Client: What surface of the target does the binder cover?

Consultant: Mainly a group of strands and adjoining loops on a WYL domain-containing protein from Alphaproteobacteria, with both hydrophobic and charged side chains. The structures and binding outcomes here are all predictions, with no affinity measurements behind them.

Client: The target sequence is: MGAMEPALLPAFETAFLQQLHLRFQYCDAKGGVTSRIVEPQAMLILPPLWYLVAWDPARKDFRHFRMDRIKKPDYIQNTTFRRRHVPFEDNVRPVRDLPR

The starting nanobody is: QVQLVESGGGLVQPGGRLRLSCAASGFTSSSITMQWYRQSPGTERELVAAIDMDDGDADYGDSVKGRFTISRDNAKTTVYLEMNSLKPEDTATYYCSALHGFKLYWGRGTQVTVSS

Backbone model:
């Protein structure tokens, strides 16, 4: 498992708190790179894996992105979304509990 | 009711093969990430493999890379773990796990024993 980019947690936090879309490049296990635009909702920690839980508007469903595969994270200023209800479970962490 | 049912565990000699299955039911969408974890008594739970059910993106724990293959059958909402070149160190209870929405689900586990 790879290291998380230092910019990811700040970008995720800002996008989540300001209800902005998060944009990033996603690197799959085969080295393929795709661009993603999502509504960030939570982190889910299942050691050693860390997942960004986000609503994917294009697919109209939640997605789980490996946080160590997210590159060049950034937020998009001129779009907003509604926060979705996130029940807390042992492995779900709110934004405030994310490591720095 | 969400259920995860593992099968295919058993006793096998070193160098042998097994195929585990995990059938998932009760989910309301196909946006699911599924994993296999394993645990031996006195050790911490270890990631074996994970697969995204939407795009088939898969990853493996370092100790099993090249020997184990995870695959999916979306029509049945089932994942498989093909285990080749089994070693005594692979002896463990193997647990299926699923992420759907914000929830993490676990199966009961299936025992794999690799012994001479």
């Amino acid at each position: 498992m790879g290291a998380m980019e230092p910019a990811l947690l700040p970008a995720f936090e800002t996008a989540f708190l300001q209800q902005l879309h998060l944009r990033f490049q996603y690197c799959d296990a085969k080295g393929g790179v795709t661009s993603r635009i999502v509504e960030p909702q939570a982190m889910l920690i299942l050691p050693p894996l860390w997942y960004l839980v986000a609503w994917d508007p294009a697919r109209k469903d939640f997605r789980h992105f490996r946080m160590d595969r997210i590159k060049k994270p950034d937020y998009i200023q001129n779009t907003t979304f509604r926060r979705r209800h996130v029940p807390f479970e042992d492995n779900v962490r709110p934004v405030r509990d994310l490591p720095r | 009711q969400v259920q995860l049912v593992e099968s295919g565990g058993g006793l096998v000699q070193p160098g042998g093969r097994l195929r585990l299955s995990c059938a998932a039911s009760g989910f309301t969408s196909s946006s699911i990430t599924m994993q296999w974890y394993r645990q031996s008594p006195g050790t911490e739970r270890e990631l074996v493999a994970a697969i995204d059910m939407d795009d088939g993106d898969a990853d493996y724990g370092d100790s099993v890379k090249g020997r184990f293959t995870i695959s999916r059958d979306n029509a049945k909402t089932t994942v498989y773990l093909e285990m080749n070149s089994l070693k005594p160190e692979d002896t463990a209870t193997y647990y299926c796990s699923a992420l759907h929405g914000f929830k993490l689900y676990w199966g009961r586990g299936t025992q794999v024993t690799v012994s001479s």

Numbering runs sequentially along each chain, without an antibody scheme. Would D57K, in the binder's CDR2, likely compromise its hold on the target?

Consultant: Unlikely; the predicted hold tightens greatly, making this the current lead. Asp57 lies against target Asp28, hydrogen-bonds to Ala29's backbone and forms a salt bridge with Arg69. Lys57 simply rests on Ala29 and Arg69. Elsewhere, binder Gln35 gains contacts with target Leu46 and Tyr51, while binder Asp52 loses its bridge to Arg63. Removing an acid beside Asp28 may outweigh the lost bonds.

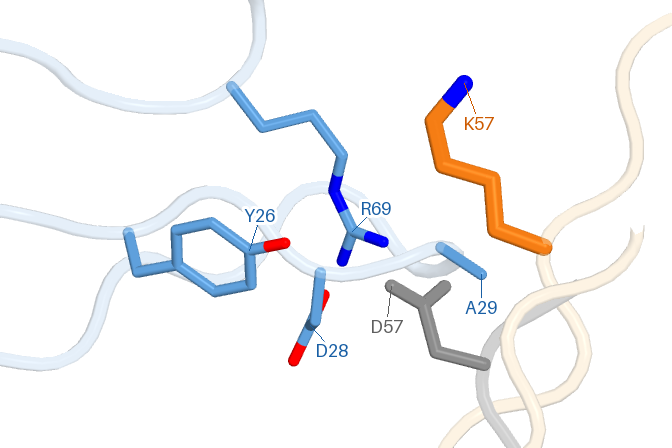
D57K, with the old side chain gray, the new one orange, and target Tyr26, Asp28, Ala29 and Arg69 blue. In every panel, a dashed line is a polar contact in that particular model; some don't hold up in repeat predictions, and the text doesn't count them.

Client: Which direction does affinity move with S30L/L99F?

Consultant: Sharply downward in the prediction, with no reliable bound arrangement. Ser30 in CDR1 has no lasting target contact, whereas Leu99 in CDR3 nestles against target Leu44, Tyr51 and His64. A ring might crowd that spot, but this candidate cannot separate the changes.

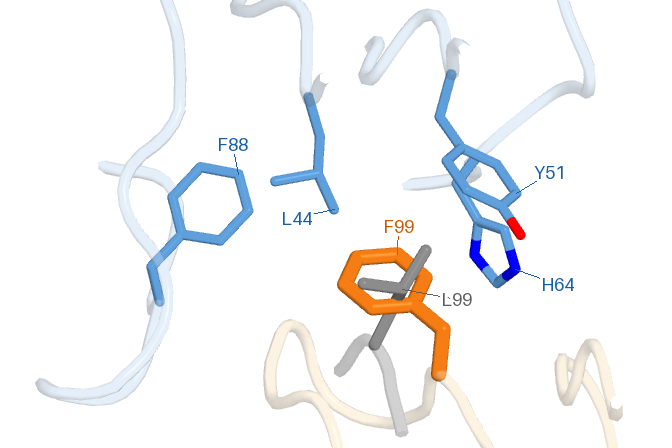
L99F beside target Leu44, Tyr51, His64 and Phe88.

Client: Would F102W be worth keeping for binding purposes?

Consultant: Not especially; predicted binding barely changes, so the current lead stays. Phe102 in CDR3 sits among target Gln41, Ala42, Val53, Phe62 and Val86. Tryptophan keeps Phe62 and Val86 and trades the rest for Pro87. This mostly hydrophobic patch seems to accept a larger ring without rewarding it.

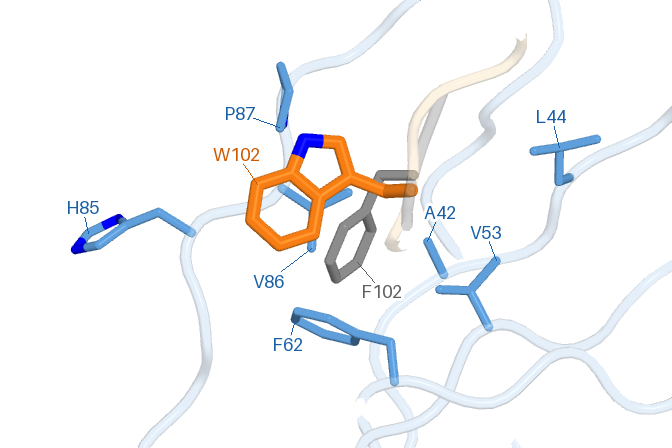
F102W among target Ala42, Val53, Phe62, Val86 and Pro87.

Client: Does S31Y give the target a stronger partner than the current lead?

Consultant: No, a weaker one is predicted. Ser31 in CDR1 only grazes the target from Asp61 to His64. Tyrosine hydrogen-bonds to target Arg59 and leans on Arg63, but binder Thr33 loses Tyr51 and His64, and binder Gln35 loses Leu46. The bulky ring may gain its contacts by displacing its neighbours.

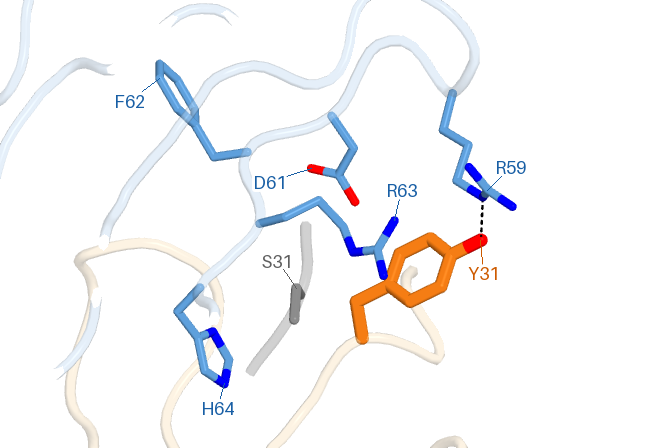
S31Y near target Arg59, Asp61, Arg63 and His64.

Client: Can I order F102L without worrying about losing binding?

Consultant: No, predicted binding drops steeply. Leucine still reaches target Val53, Phe62 and Val86 and adds Pro87, but gives up Gln41 and Ala42. Binder Gln35 and Tyr37 also stop packing against target Leu46. Since tryptophan is tolerated, the patch probably needs a broad aromatic side chain.

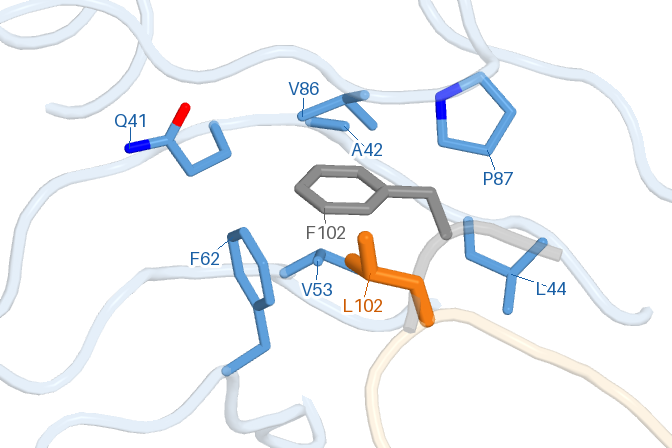
F102L among target Gln41, Ala42, Val53, Phe62 and Val86.

Client: Would D59N/F102L likely compromise the hold?

Consultant: Yes, severely, and the prediction finds no dependable docking. Asp59 in CDR2 forms a salt bridge with target Arg66 and hydrogen-bonds to Met1's backbone. Asparagine lacks the charge for that bridge, but F102L is already damaging alone, so D59N's share is unknown.

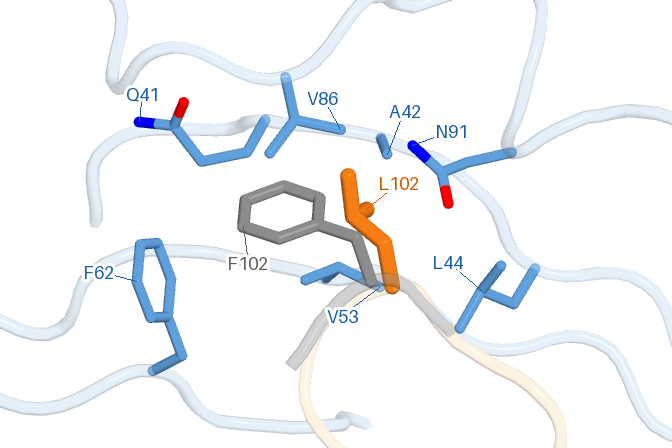
F102L, laid onto the earlier design's pose, near target Val53, Phe62 and Val86.

Client: Which way does affinity move with D52Q?

Consultant: Far downward, as computed, leaving the binder's placement uncertain. In the current lead, Asp52 in CDR2 pairs with target Arg69. Glutamine is longer and neutral, so this arginine-rich surface probably favors the short acid.

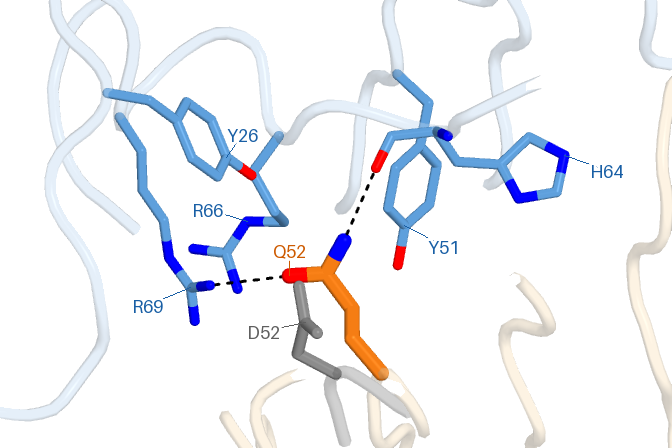
D52Q near target His64, Arg66 and Arg69.

Client: If T33I were adopted, would it be worth keeping?

Consultant: No, modelled binding declines heavily. Thr33 in CDR1 touches target Tyr51 and His64, hydrogen-bonding to the latter. Isoleucine keeps only the packing. Binder Gln35 also loses Leu46 and Tyr51, and binder Tyr37 loses its bond to Leu46's backbone. A bulkier, wholly nonpolar branch here may unsettle those neighbours.

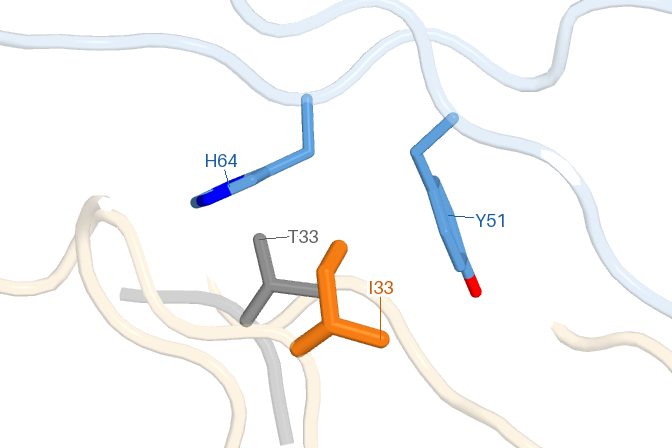
T33I against target Tyr51 and His64.

Client: Does S30L/D55R make a stronger partner?

Consultant: No, a much weaker one is expected, without a credible bound position. Ser30 has no regular contact to lose, but Asp55 in CDR2 forms a salt bridge with target Arg69. Reversing that charge plausibly causes repulsion, though neither change is isolated.

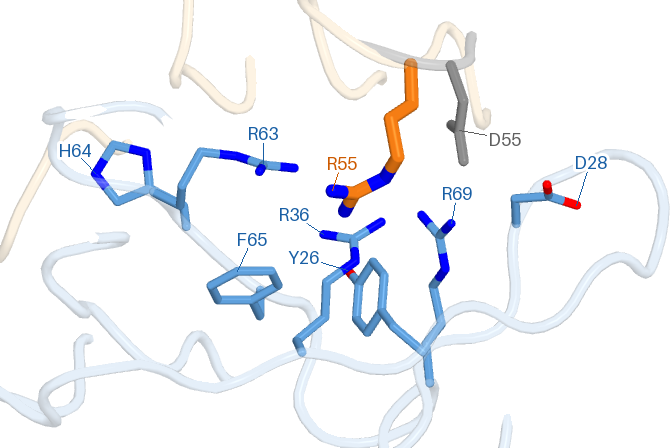
D55R, laid onto the earlier design's pose, near target Asp28, Arg63 and Arg69.

Client: Can I order L99F alone without losing binding?

Consultant: No, binding likely plummets, and no convincing complex emerges. Leucine's niche against target Leu44, Tyr51 and His64 seems too tight for a rigid ring. This change could by itself account for the S30L/L99F result.

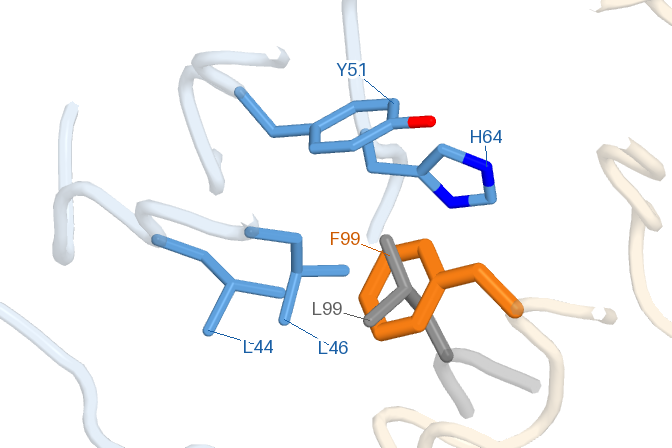
L99F beside target Leu44, Leu46, Tyr51 and His64.

Client: Would T33L/F102W likely loosen the hold?

Consultant: Yes, drastically in the prediction, with no trustworthy fit. F102W alone is neutral, so suspicion falls on leucine replacing threonine against target Tyr51 and His64. That would echo isoleucine, although the combination could also matter.

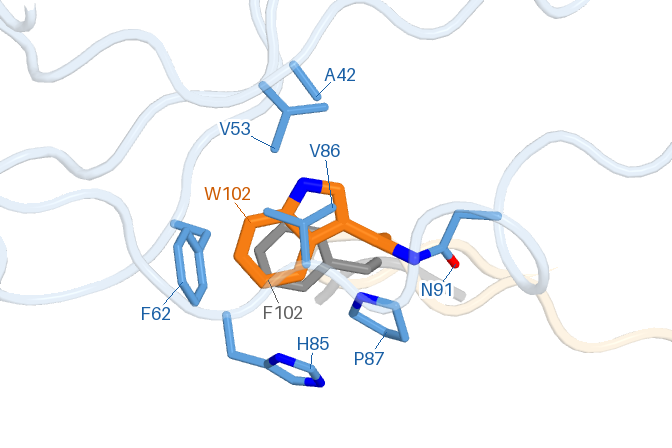
F102W near target Val53, Phe62, Val86 and Pro87.

Client: Where does affinity go with D54L?

Consultant: Steeply downward, as modelled, and the binding geometry is unresolved. Asp54 in CDR2 bridges to target Arg59 and Arg63. Leucine offers those arginines no countercharge, which probably explains the loss.

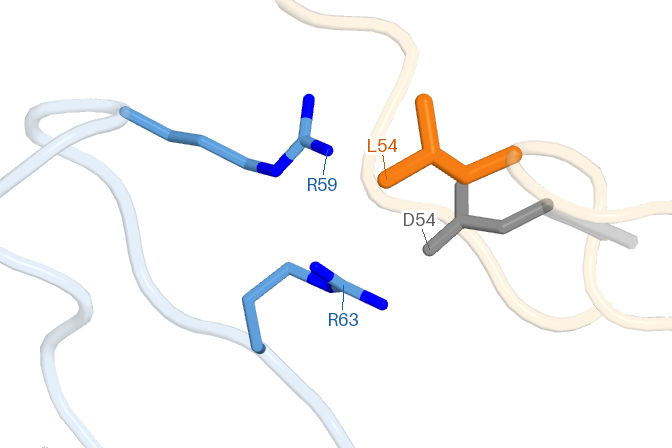
D54L beside target Arg59 and Arg63.

Client: Would Q35R be worth keeping?

Consultant: No, predicted binding falls a long way, with no settled orientation. Gln35, at the end of CDR1, lies against target Leu46 and hydrogen-bonds to Tyr51. A longer, charged side chain is probably hard to bury on that hydrophobic surface.

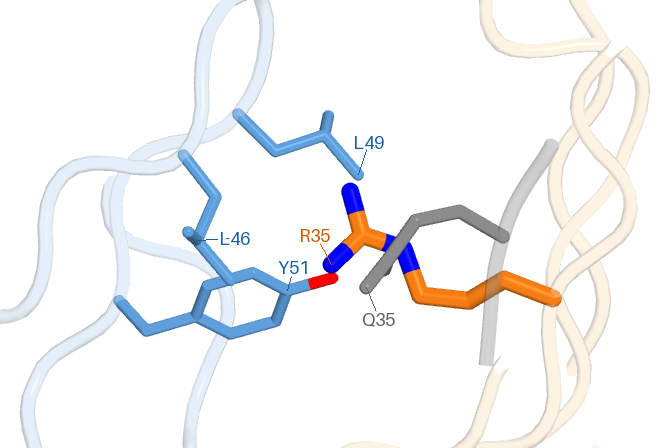
Q35R near target Leu46, Leu49 and Tyr51.

Client: Does D52W/K57G give the target a stronger partner?

Consultant: No, the prediction is far weaker and cannot place the binder reliably. Tryptophan removes Asp52's salt bridge with target Arg69, while glycine removes the side chain covering Ala29 and Arg69. D52Q suggests that losing the acid could suffice, but either change may contribute.

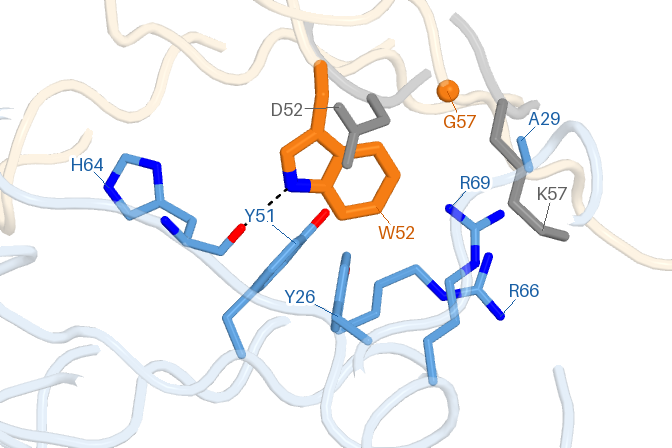
D52W/K57G near target Ala29, Arg66 and Arg69.

Client: Can I order L104F without worrying about binding?

Consultant: Yes, predicted binding improves, and this candidate becomes the current lead, retaining Lys57. Leu104 in CDR3 touches only target Leu46, while phenylalanine spreads across Leu44, Ile45, Leu46 and Tyr51. The wider hydrophobic cover apparently outweighs binder Thr33 losing His64 and binder Gln35 losing Leu46.

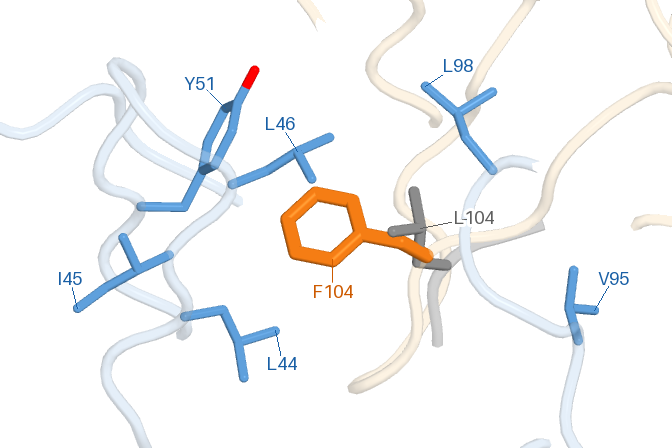
L104F against target Leu44, Ile45, Leu46 and Tyr51.

Client: Would T33E/K57F likely compromise the hold?

Consultant: Unlikely; the predicted hold tightens, and both changes are carried forward. Thr33 now touches only target Tyr51, whereas glutamate also reaches His64. Phe57 covers target Asp28, Ala29 and Arg69, as lysine does in the current lead, but puts no positive charge beside Arg69. Either change could supply the gain.

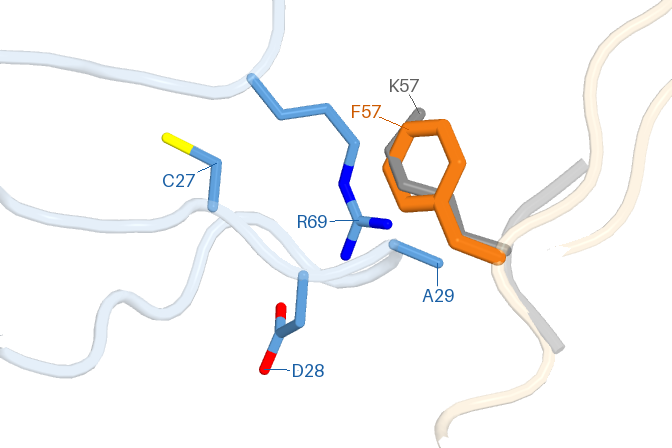
K57F beside target Cys27, Asp28, Ala29 and Arg69.

Client: Which design is best overall?

Consultant: The one carrying T33E/D57F/L104F. It is predicted to bind far better than the starting nanobody, and its interface is modelled with confidence.

Its sequence is: QVQLVESGGGLVQPGGRLRLSCAASGFTSSSIEMQWYRQSPGTERELVAAIDMDDGFADYGDSVKGRFTISRDNAKTTVYLEMNSLKPEDTATYYCSALHGFKFYWGRGTQVTVSS

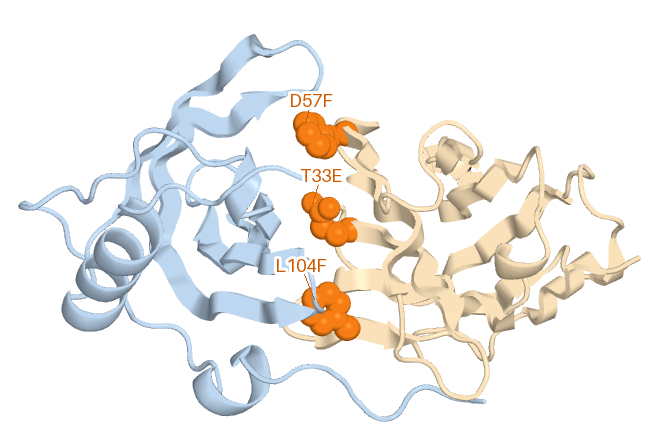
The final complex, target pale blue and binder pale orange, with side chains that differ from the start as orange spheres.

Client: So what does this target want from a binder?

Consultant: The predictions favor a hydrophobic CDR3 beside an acidic CDR2. In CDR3, they favor leucine at 99 against target Tyr51 and His64, an aromatic at 102 by Phe62 and Val86, and phenylalanine at 104 across Leu44 to Leu46. Binder framework residues Tyr37 and Trp106 also cover Leu46, though neither is varied here.

In CDR2, Asp52 and Asp54 answer target Arg69, Arg59 and Arg63. Binder Asp55 and Asp59 also meet arginines, but are only changed in combinations. Position 57 does better with lysine or phenylalanine than aspartate, with phenylalanine supported only alongside Glu33. In CDR1, the predictions favor small Ser31, a polar side chain at 33, and Gln35 bonded to target Tyr51.

They argue against tyrosine at 31, isoleucine and probably leucine at 33, arginine at 35, phenylalanine at 99, leucine at 102, and removing the charge at 52 or 54.